Biochemist: The target is a CBS domain containing protein from Halobacteria.

Target sequence: MIEMTVNSLGVQAPPTVSPDQAAAEAAQHLRRPAVPALVVCLDDVVTGIVTESDIVAMVAETAEQPTVGEIMSTPVTTIEPTATLKAATETMQAAGVRHLPVVSDGSYCGLLSADSLSPYLSRGKLEIEWHGESLRLEPPGGQGPQTNG

Starting minibinder: GPREEARELAKEVIRLAHERAQREDPEPSREVIRIGIAVYRKERPSEVEREVLRRLVEGLRDGGRSVAELLAEALRALRAQ

Backbone model:
Amino acid sequence: MIEMTVNSLGVQAPPTVSPDQAAAEAAQHLRRPAVPALVVCLDDVVTGIVTESDIVAMVAETAEQPTVGEIMSTPVTTIEPTATLKAATETMQAAGVRHLPVVSDGSYCGLLSADSLSPYLSRGKLEIEWHGESLRLEPPGGQGPQTNG
Amino acid sequence: GPREEARELAKEVIRLAHERAQREDPEPSREVIRIGIAVYRKERPSEVEREVLRRLVEGLRDGGRSVAELLAEALRALRAQ
């Protein structure tokens, strides 16, 4: 019996941005649907994440051209590639986030989004395995406050 | 060299501060991460800056002191040059 894990989803590793970059320049990446968030790194070490919410906050608060490091959400919650999809869902729910950088041995290797989990949430398998009761699993990050900006 | 040592220490500080943020108030960890980033960026990090990072790594690993206590010590050392 094999539990589905984060690495079995074939998660993509979008290009990262650095804390030094101009935030407006980095935000160009978010215009693309395939880039749902920007993972911020120094080399392979995740330092933060930038989401659309962080960009909205930047526009609302800043008259200057801030850097990525000034607007990013940090600390950031991450997930191991060997973690189960159940653990990833629980992590997103507990942290109130829709995106988790995937980190293996301290090194960035991908980005997991709540949308990648949706097919497995609707099957009911996670619901049964999650609680041992017939409870409906709530989709990640759909309501409430977010730490991922 | 000193720059490469500081960069490796900064990366370790950032990793450890992220771990601590999961178990305690994340606000001091945010500031420790900011220190790590700032030192990582330096072309010529000072011996004081490198020593602050070493002490942060040791303290974050030990877990016997809060991140807020470690931050306060780091800031005192950095302000003293």
């Amino acid at each position: 019996m094999i539990e589905m894990t984060v690495n079995s989803l074939g998660v993509q590793a979008p290009p990262t941005v650095s804390p030094d970059q101009a935030a407006a320049e980095a935000a160009q990446h978010l215009r693309r649907p395939a880039v749902p968030a920007l993972v911020v790194c120094l080399d392979d070490v995740v330092t933060g994440i930038v989401t659309e919410s962080d960009i909205v906050a930047m526009v609302a608060e800043t008259a200057e051209q801030p850097t990525v490091g000034e607007i990013m959400s940090t600390p950031v919650t991450t997930i191991e590639p060997t973690a189960t999809l159940k653990a990833a869902t629980e992590t997103m729910q507990a942290a109130g986030v829709r995106h988790l950088p995937v980190v293996s041995d301290g090194s960035y290797c991908g980005l997991l989004s709540a949308d990648s989990l949706s097919p497995y949430l609707s099957r009911g398998k996670l619901e049964i395995e999650w609680h041992g009761e017939s409870l409906r699993l709530e989709p990640p990050g759909g309501q409430g406050p977010q730490t991922n900006g | 060299g000193p720059r490469e040592e500081a960069r490796e220490l900064a990366k370790e500080v950032i990793r450890l501060a992220h771990e601590r943020a999961q178990r305690e108030d994340p606000e001091p960890s945010r500031e420790v991460i900011r220190i790590g980033i700032a030192v990582y960026r330096k072309e010529r990090p000072s011996e004081v800056e490198r020593e602050v990072l070493r002490r942060l790594v040791e303290g974050l690993r030990d877990g016997g002191r809060s991140v807020a206590e470690l931050l306060a010590e780091a800031l005192r050392a950095l302000r003293a040059q």

Every structure and binding effect here is a computer prediction rather than a measurement.

The first round changes the binder's histidine 18 to aspartate and isoleucine 33 to lysine. What happens?

Structural biologist: His18 lies against target Thr47, Pro75 and Val76, hydrogen-bonding to Val76's backbone, and Ile33 also touches Pro75. The swaps are expected to reduce affinity sharply. No reliable binding mode emerges, perhaps because charges suit this largely nonpolar patch poorly.

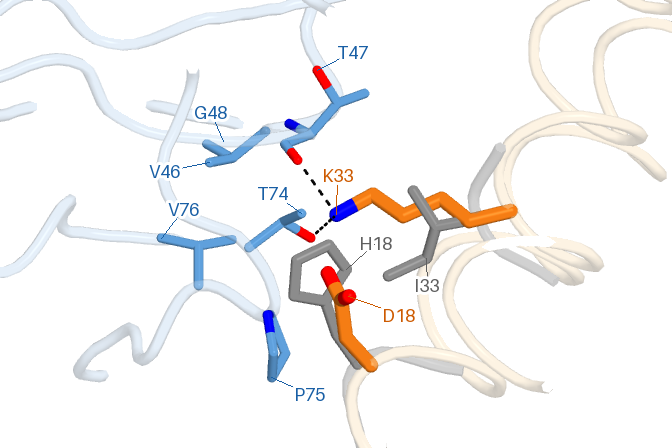
Histidine 18 to aspartate and isoleucine 33 to lysine near target Thr47, Pro75 and Val76, with old side chains gray, new ones orange and target residues blue. Dashes in these pictures mark polar contacts in a single prediction; the text follows the consensus of the predictions, so the two can differ.

Biochemist: What about isoleucine 33 to leucine with arginine 34 to leucine?

Structural biologist: Ile33 meets target Pro75, while Arg34 hydrogen-bonds to the backbone of target Gly69. The modelled interface deteriorates. Leu33 keeps Pro75, but Leu34 only grazes Thr74. The binder's Arg15 and Pro26 also lose interactions, suggesting a shifted fit.

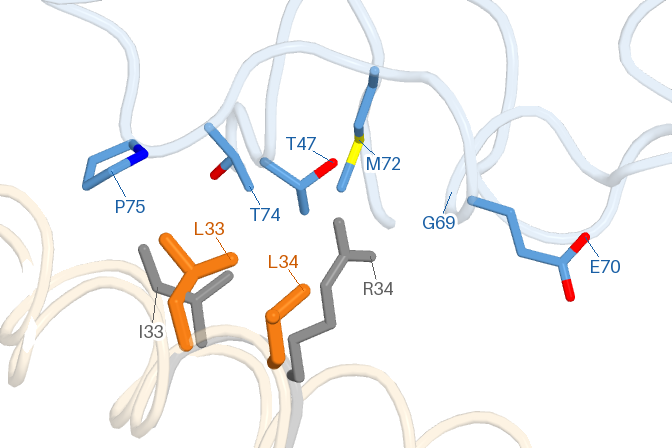
Isoleucine 33 and arginine 34 to leucine, near target Gly69, Thr74 and Pro75.

Biochemist: Proline 26 to serine, isoleucine 33 to alanine and arginine 41 to asparagine?

Structural biologist: Pro26 and Ile33 rest on target Pro75, and Arg41 forms a salt bridge with target Asp20. This is expected to hurt badly. The binder finds no convincing position, plausibly from losing nonpolar packing and a charge pair together.

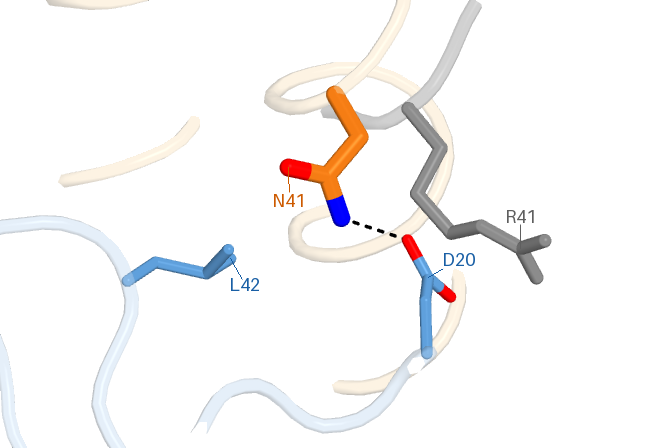
Arginine 41 to asparagine, near target Asp20 and Leu42.

Biochemist: In helix 1, how about lysine 11 to arginine, arginine 15 to histidine and histidine 18 to valine?

Structural biologist: Lys11 pairs with target Asp43, Arg15 bonds to target Gly106's backbone, and both touch Val45. His18 bonds to target Val76. Affinity is expected to drop steeply. Docking becomes uncertain, possibly because the shorter replacements cannot make those backbone hydrogen bonds.

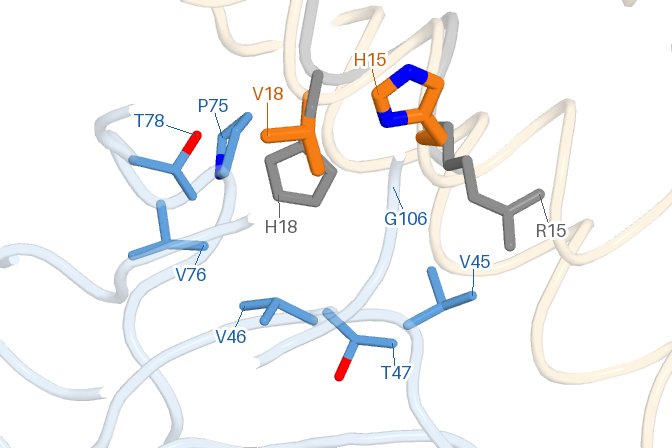
Histidine 18 to valine and arginine 15 to histidine, near target Val45, Val76 and Gly106.

Biochemist: Lysine 11 to aspartate, glutamine 22 to asparagine and arginine 30 to histidine?

Structural biologist: Lys11 has its bridge to target Asp43, and Gln22 brushes target Val76 and Thr77. Arg30 covers target Thr74 and Pro75, bonding to Thr74's backbone. A large loss of affinity is expected. No dependable complex appears; Asp11 might repel Asp43, though any of the swaps could contribute.

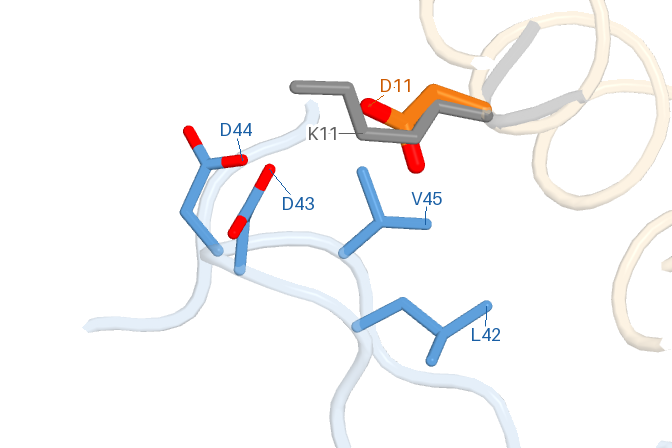
Lysine 11 to aspartate, overlaid on the earlier pose near target Asp43 and Asp44.

Biochemist: Suppose we take histidine 18 to valine, isoleucine 33 to serine and isoleucine 37 to tyrosine.

Structural biologist: His18 and Ile33 share target Pro75, and Ile37 contacts target Pro19, Leu42 and Thr47. The modelled interface deteriorates greatly. Tyr37 gains a hydrogen bond to Asp20 but leaves Thr47, Val18 retains only packing on Val76, and Ser33 loses contact. The binder's Arg30 slips off Pro75 too, so uncovering that ring may be costly.

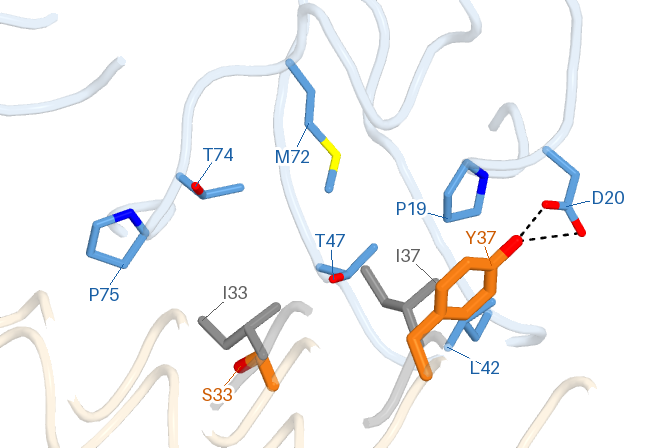
Isoleucine 37 to tyrosine and isoleucine 33 to serine, near target Pro19, Asp20 and Pro75.

Biochemist: Glutamine 22 to asparagine with isoleucine 37 to methionine?

Structural biologist: Gln22 skims target Val76 and Thr77; Ile37 sits on target Pro19, Leu42 and Thr47. Expected affinity is about unchanged. Asn22 still skims Thr77, and flexible Met37 reaches Pro19 and Met72, apparently trading one nonpolar fit for another. The starting design remains the incumbent.

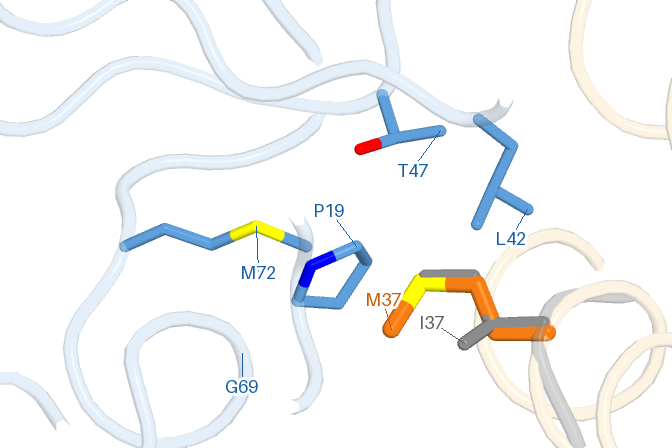
Isoleucine 37 to methionine, near target Pro19 and Met72.

Biochemist: And lysine 11 to methionine alone?

Structural biologist: Lys11 lies along target Val45 and pairs with Asp43. The swap is expected to hurt severely, leaving no trustworthy pose. Methionine has similar reach but no charge, which suggests the salt bridge matters.

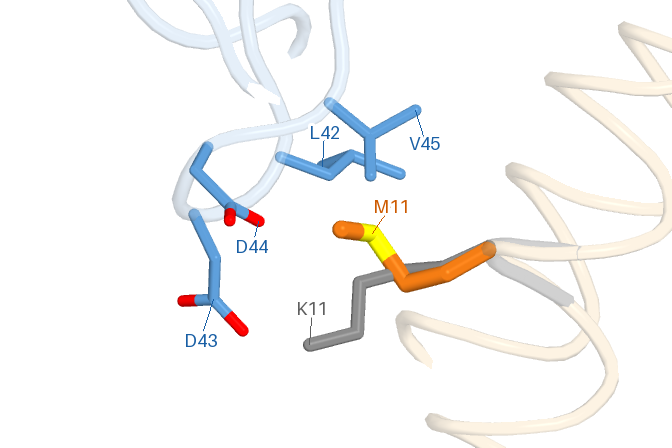
Lysine 11 to methionine, overlaid on the earlier pose near target Asp43 and Val45.

Biochemist: Proline 26 to alanine and isoleucine 37 to threonine?

Structural biologist: Pro26 touches target Pro75, and Ile37 the patch around target Pro19. Together they are expected to reduce affinity greatly. The binder's placement is unresolved, perhaps because both smaller residues offer less nonpolar surface.

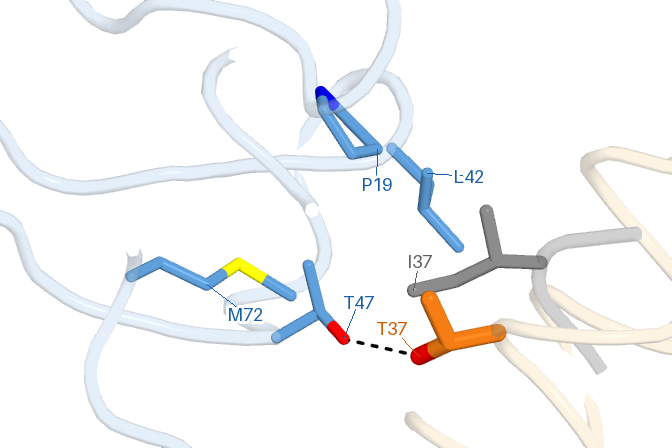
Isoleucine 37 to threonine, near target Pro19, Leu42 and Thr47.

Biochemist: What does alanine 21 to isoleucine do?

Structural biologist: Ala21 nestles against target Pro75. The modelled interface deteriorates drastically, with no credible arrangement left. There is probably too little room for a branched side chain.

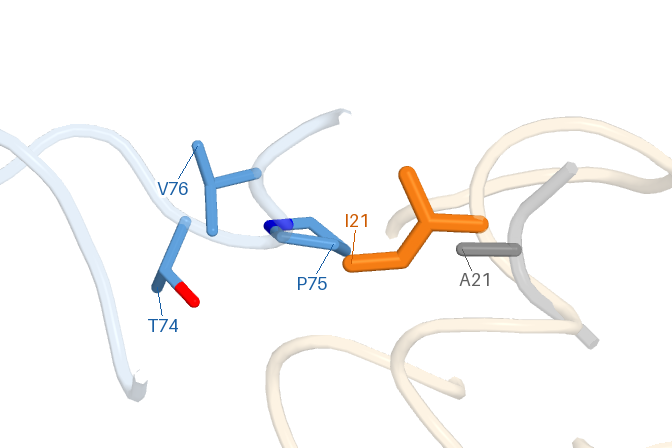
Alanine 21 to isoleucine, overlaid on the earlier pose near target Pro75.

Biochemist: Arginine 34 to histidine?

Structural biologist: Arg34 reaches the backbone of target Gly69. This swap is expected to enhance affinity, and it enters the incumbent. His34 gives up that bond and settles against Thr74, while the binder's Ile37 leaves Leu42. A compact ring may fit here better than a long, mobile chain.

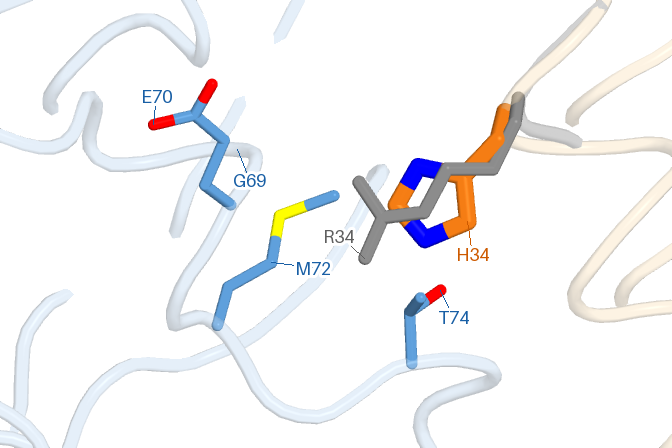
Arginine 34 to histidine, near target Gly69 and Thr74.

Biochemist: On that background, glutamine 22 to alanine and isoleucine 37 to phenylalanine?

Structural biologist: Gln22 lightly touches target Val76, Thr77 and Thr78; Ile37 now contacts target Pro19 and Thr47. The pair is expected to hurt. Ala22 loses touch, and Phe37 meets Pro19, Asp20 and Leu42 but not Thr47. The ring may crowd the binder's Arg41, which stops packing against Asp20.

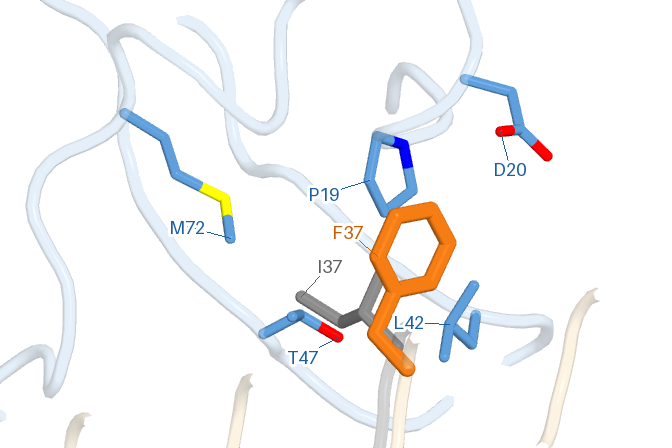
Isoleucine 37 to phenylalanine, near target Pro19, Asp20 and Leu42.

Biochemist: Isoleucine 14 to leucine?

Structural biologist: Ile14 rests on target Val45 and Thr47, in a strand. The swap is expected to reduce affinity substantially. Leu14 keeps Val45 but exchanges Thr47 for Leu42. The residues are isomers, so branching shape likely matters.

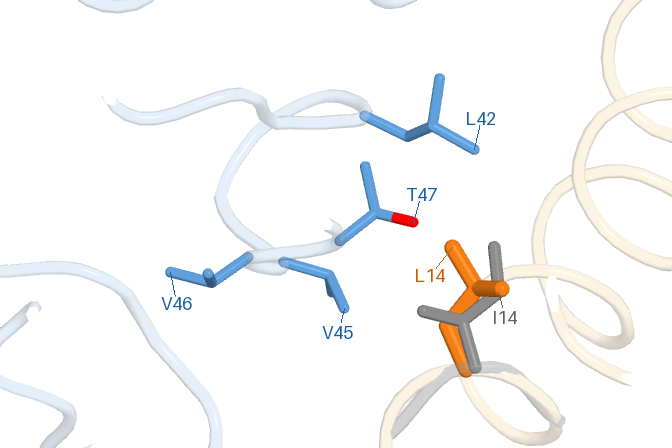
Isoleucine 14 to leucine, near target Leu42, Val45 and Thr47.

Biochemist: Histidine 18 to asparagine with glutamate 51 to arginine?

Structural biologist: His18 touches target Thr47, Pro75 and Val76, bonding to the last; Glu51, in helix 3, has no lasting target contact. The modelled interface improves, and both swaps are kept. Asn18 sheds the packing but hydrogen-bonds to the backbones of both Val46 and Val76. Its neutral amide can donate and accept, as aspartate and valine cannot. That may explain the gain, although Arg51, still out of contact, could contribute.

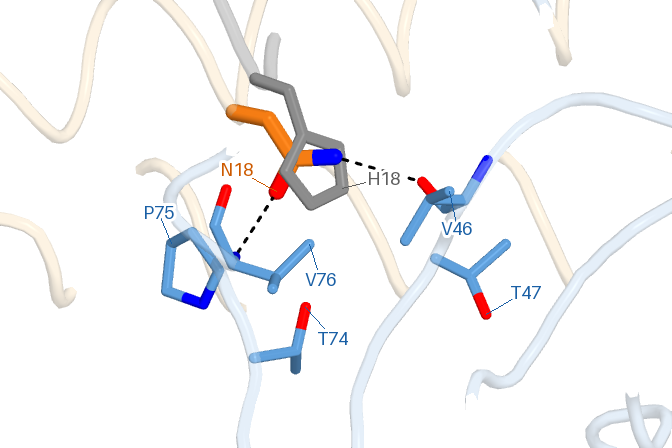
Histidine 18 to asparagine, near target Val46 and Val76.

Biochemist: Isoleucine 14 to leucine, proline 26 to alanine and isoleucine 33 to leucine?

Structural biologist: Ile14 covers target Val45 and Thr47, and the others flank target Pro75. This is expected to hurt heavily, and no clear binding geometry survives. Leu14 is a suspect, given its earlier showing alone.

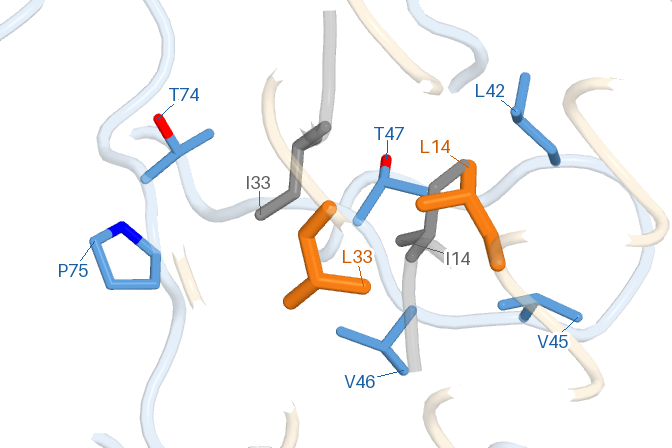
Isoleucines 14 and 33 to leucine, near target Val45, Thr47 and Pro75.

Biochemist: Arginine 20 to alanine, valine 52 to glutamine and leucine 75 to glutamate?

Structural biologist: These binder residues, in helices 1, 3 and 4, make no sustained target contact. The swaps are expected to help, and all join the incumbent. The replacements stay off the interface, but the binder's Arg15 gains a salt bridge to target Asp44 and packing on Val45. Any effect is presumably indirect, and no single swap can be credited.

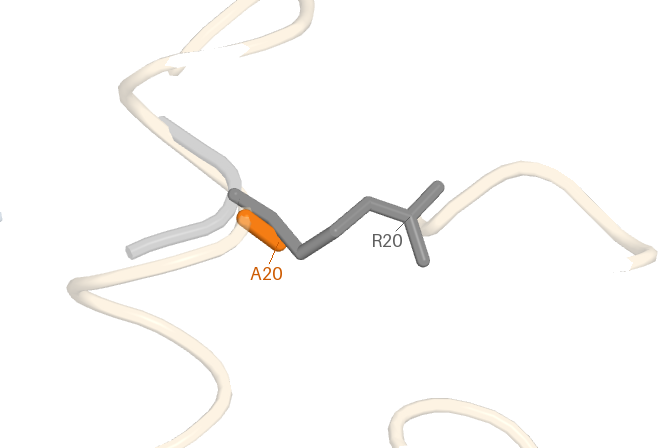
Arginine 20 to alanine, with no target residue close enough to draw.

Biochemist: Glutamate 47 to arginine?

Structural biologist: The binder's Glu47, in helix 3, lies away from the target. The modelled interface holds about level, so the incumbent stays. Arg47 is also out of contact, which probably makes its charge unimportant.

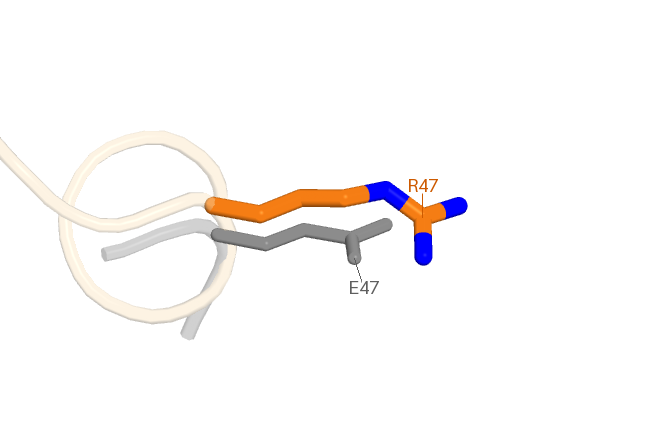
Glutamate 47 to arginine, with no target residue nearby.

Biochemist: Glycine 1 to serine and glycine 63 to proline?

Structural biologist: Both are loop residues that do not engage the target. No real change in affinity is expected. The replacements likewise stay clear, and neither is kept.

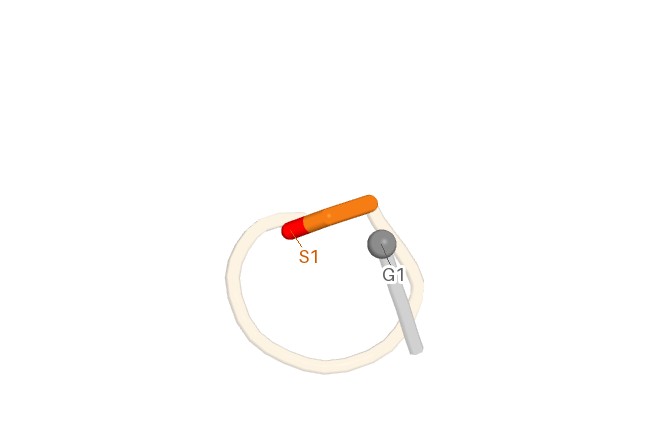
Glycine 1 to serine, with no target residue nearby.

Biochemist: Which design comes out best?

Structural biologist: The one carrying Asn18, Ala20, His34, Arg51, Gln52 and Glu75. Its interface is modelled confidently, and it is expected to bind far better than the start.

Final sequence: GPREEARELAKEVIRLANEAAQREDPEPSREVIHIGIAVYRKERPSEVERRQLRRLVEGLRDGGRSVAELLAEAERALRAQ

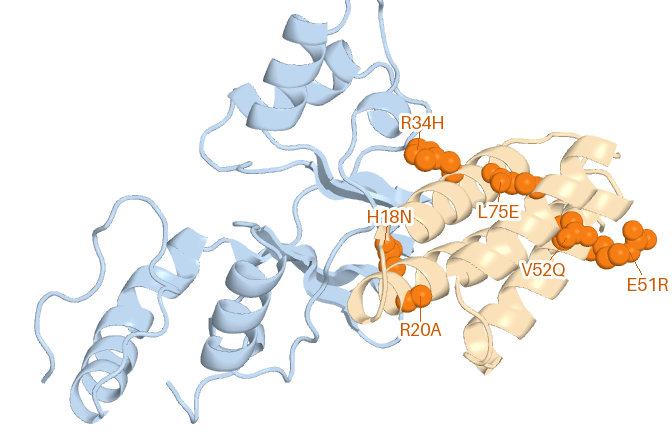
The final complex, with the target pale blue, the binder pale orange and side chains that differ from the start as orange spheres.

Biochemist: So what does this target want from a binder?

Structural biologist: The predictions favor close nonpolar packing bordered by charge pairs. Around target Pro75, they favor the binder's small Ala21 alongside Pro26, Arg30 and Ile33. Ile14 fits target Val45 and Thr47, and position 37 takes an aliphatic chain, isoleucine or perhaps methionine, against target Pro19. The binder's Lys11, Arg15 and Arg41 pair with target Asp43, Asp44 and Asp20, respectively, while its Tyr40 touches Leu42 and hydrogen-bonds to Asp43. Neutral amides serve at binder position 18, bonding to the target's Val46 and Val76 backbones, and at 22, bonding to Thr77. Histidine is preferred to arginine at 34.

Judging from single swaps, the predictions argue against removing the charge at 11, leucine at 14 and bulk at 21. With less certainty, since the swaps came in groups, they also disfavor aromatic rings at 37 and smaller or charged replacements for the residues around target Pro75.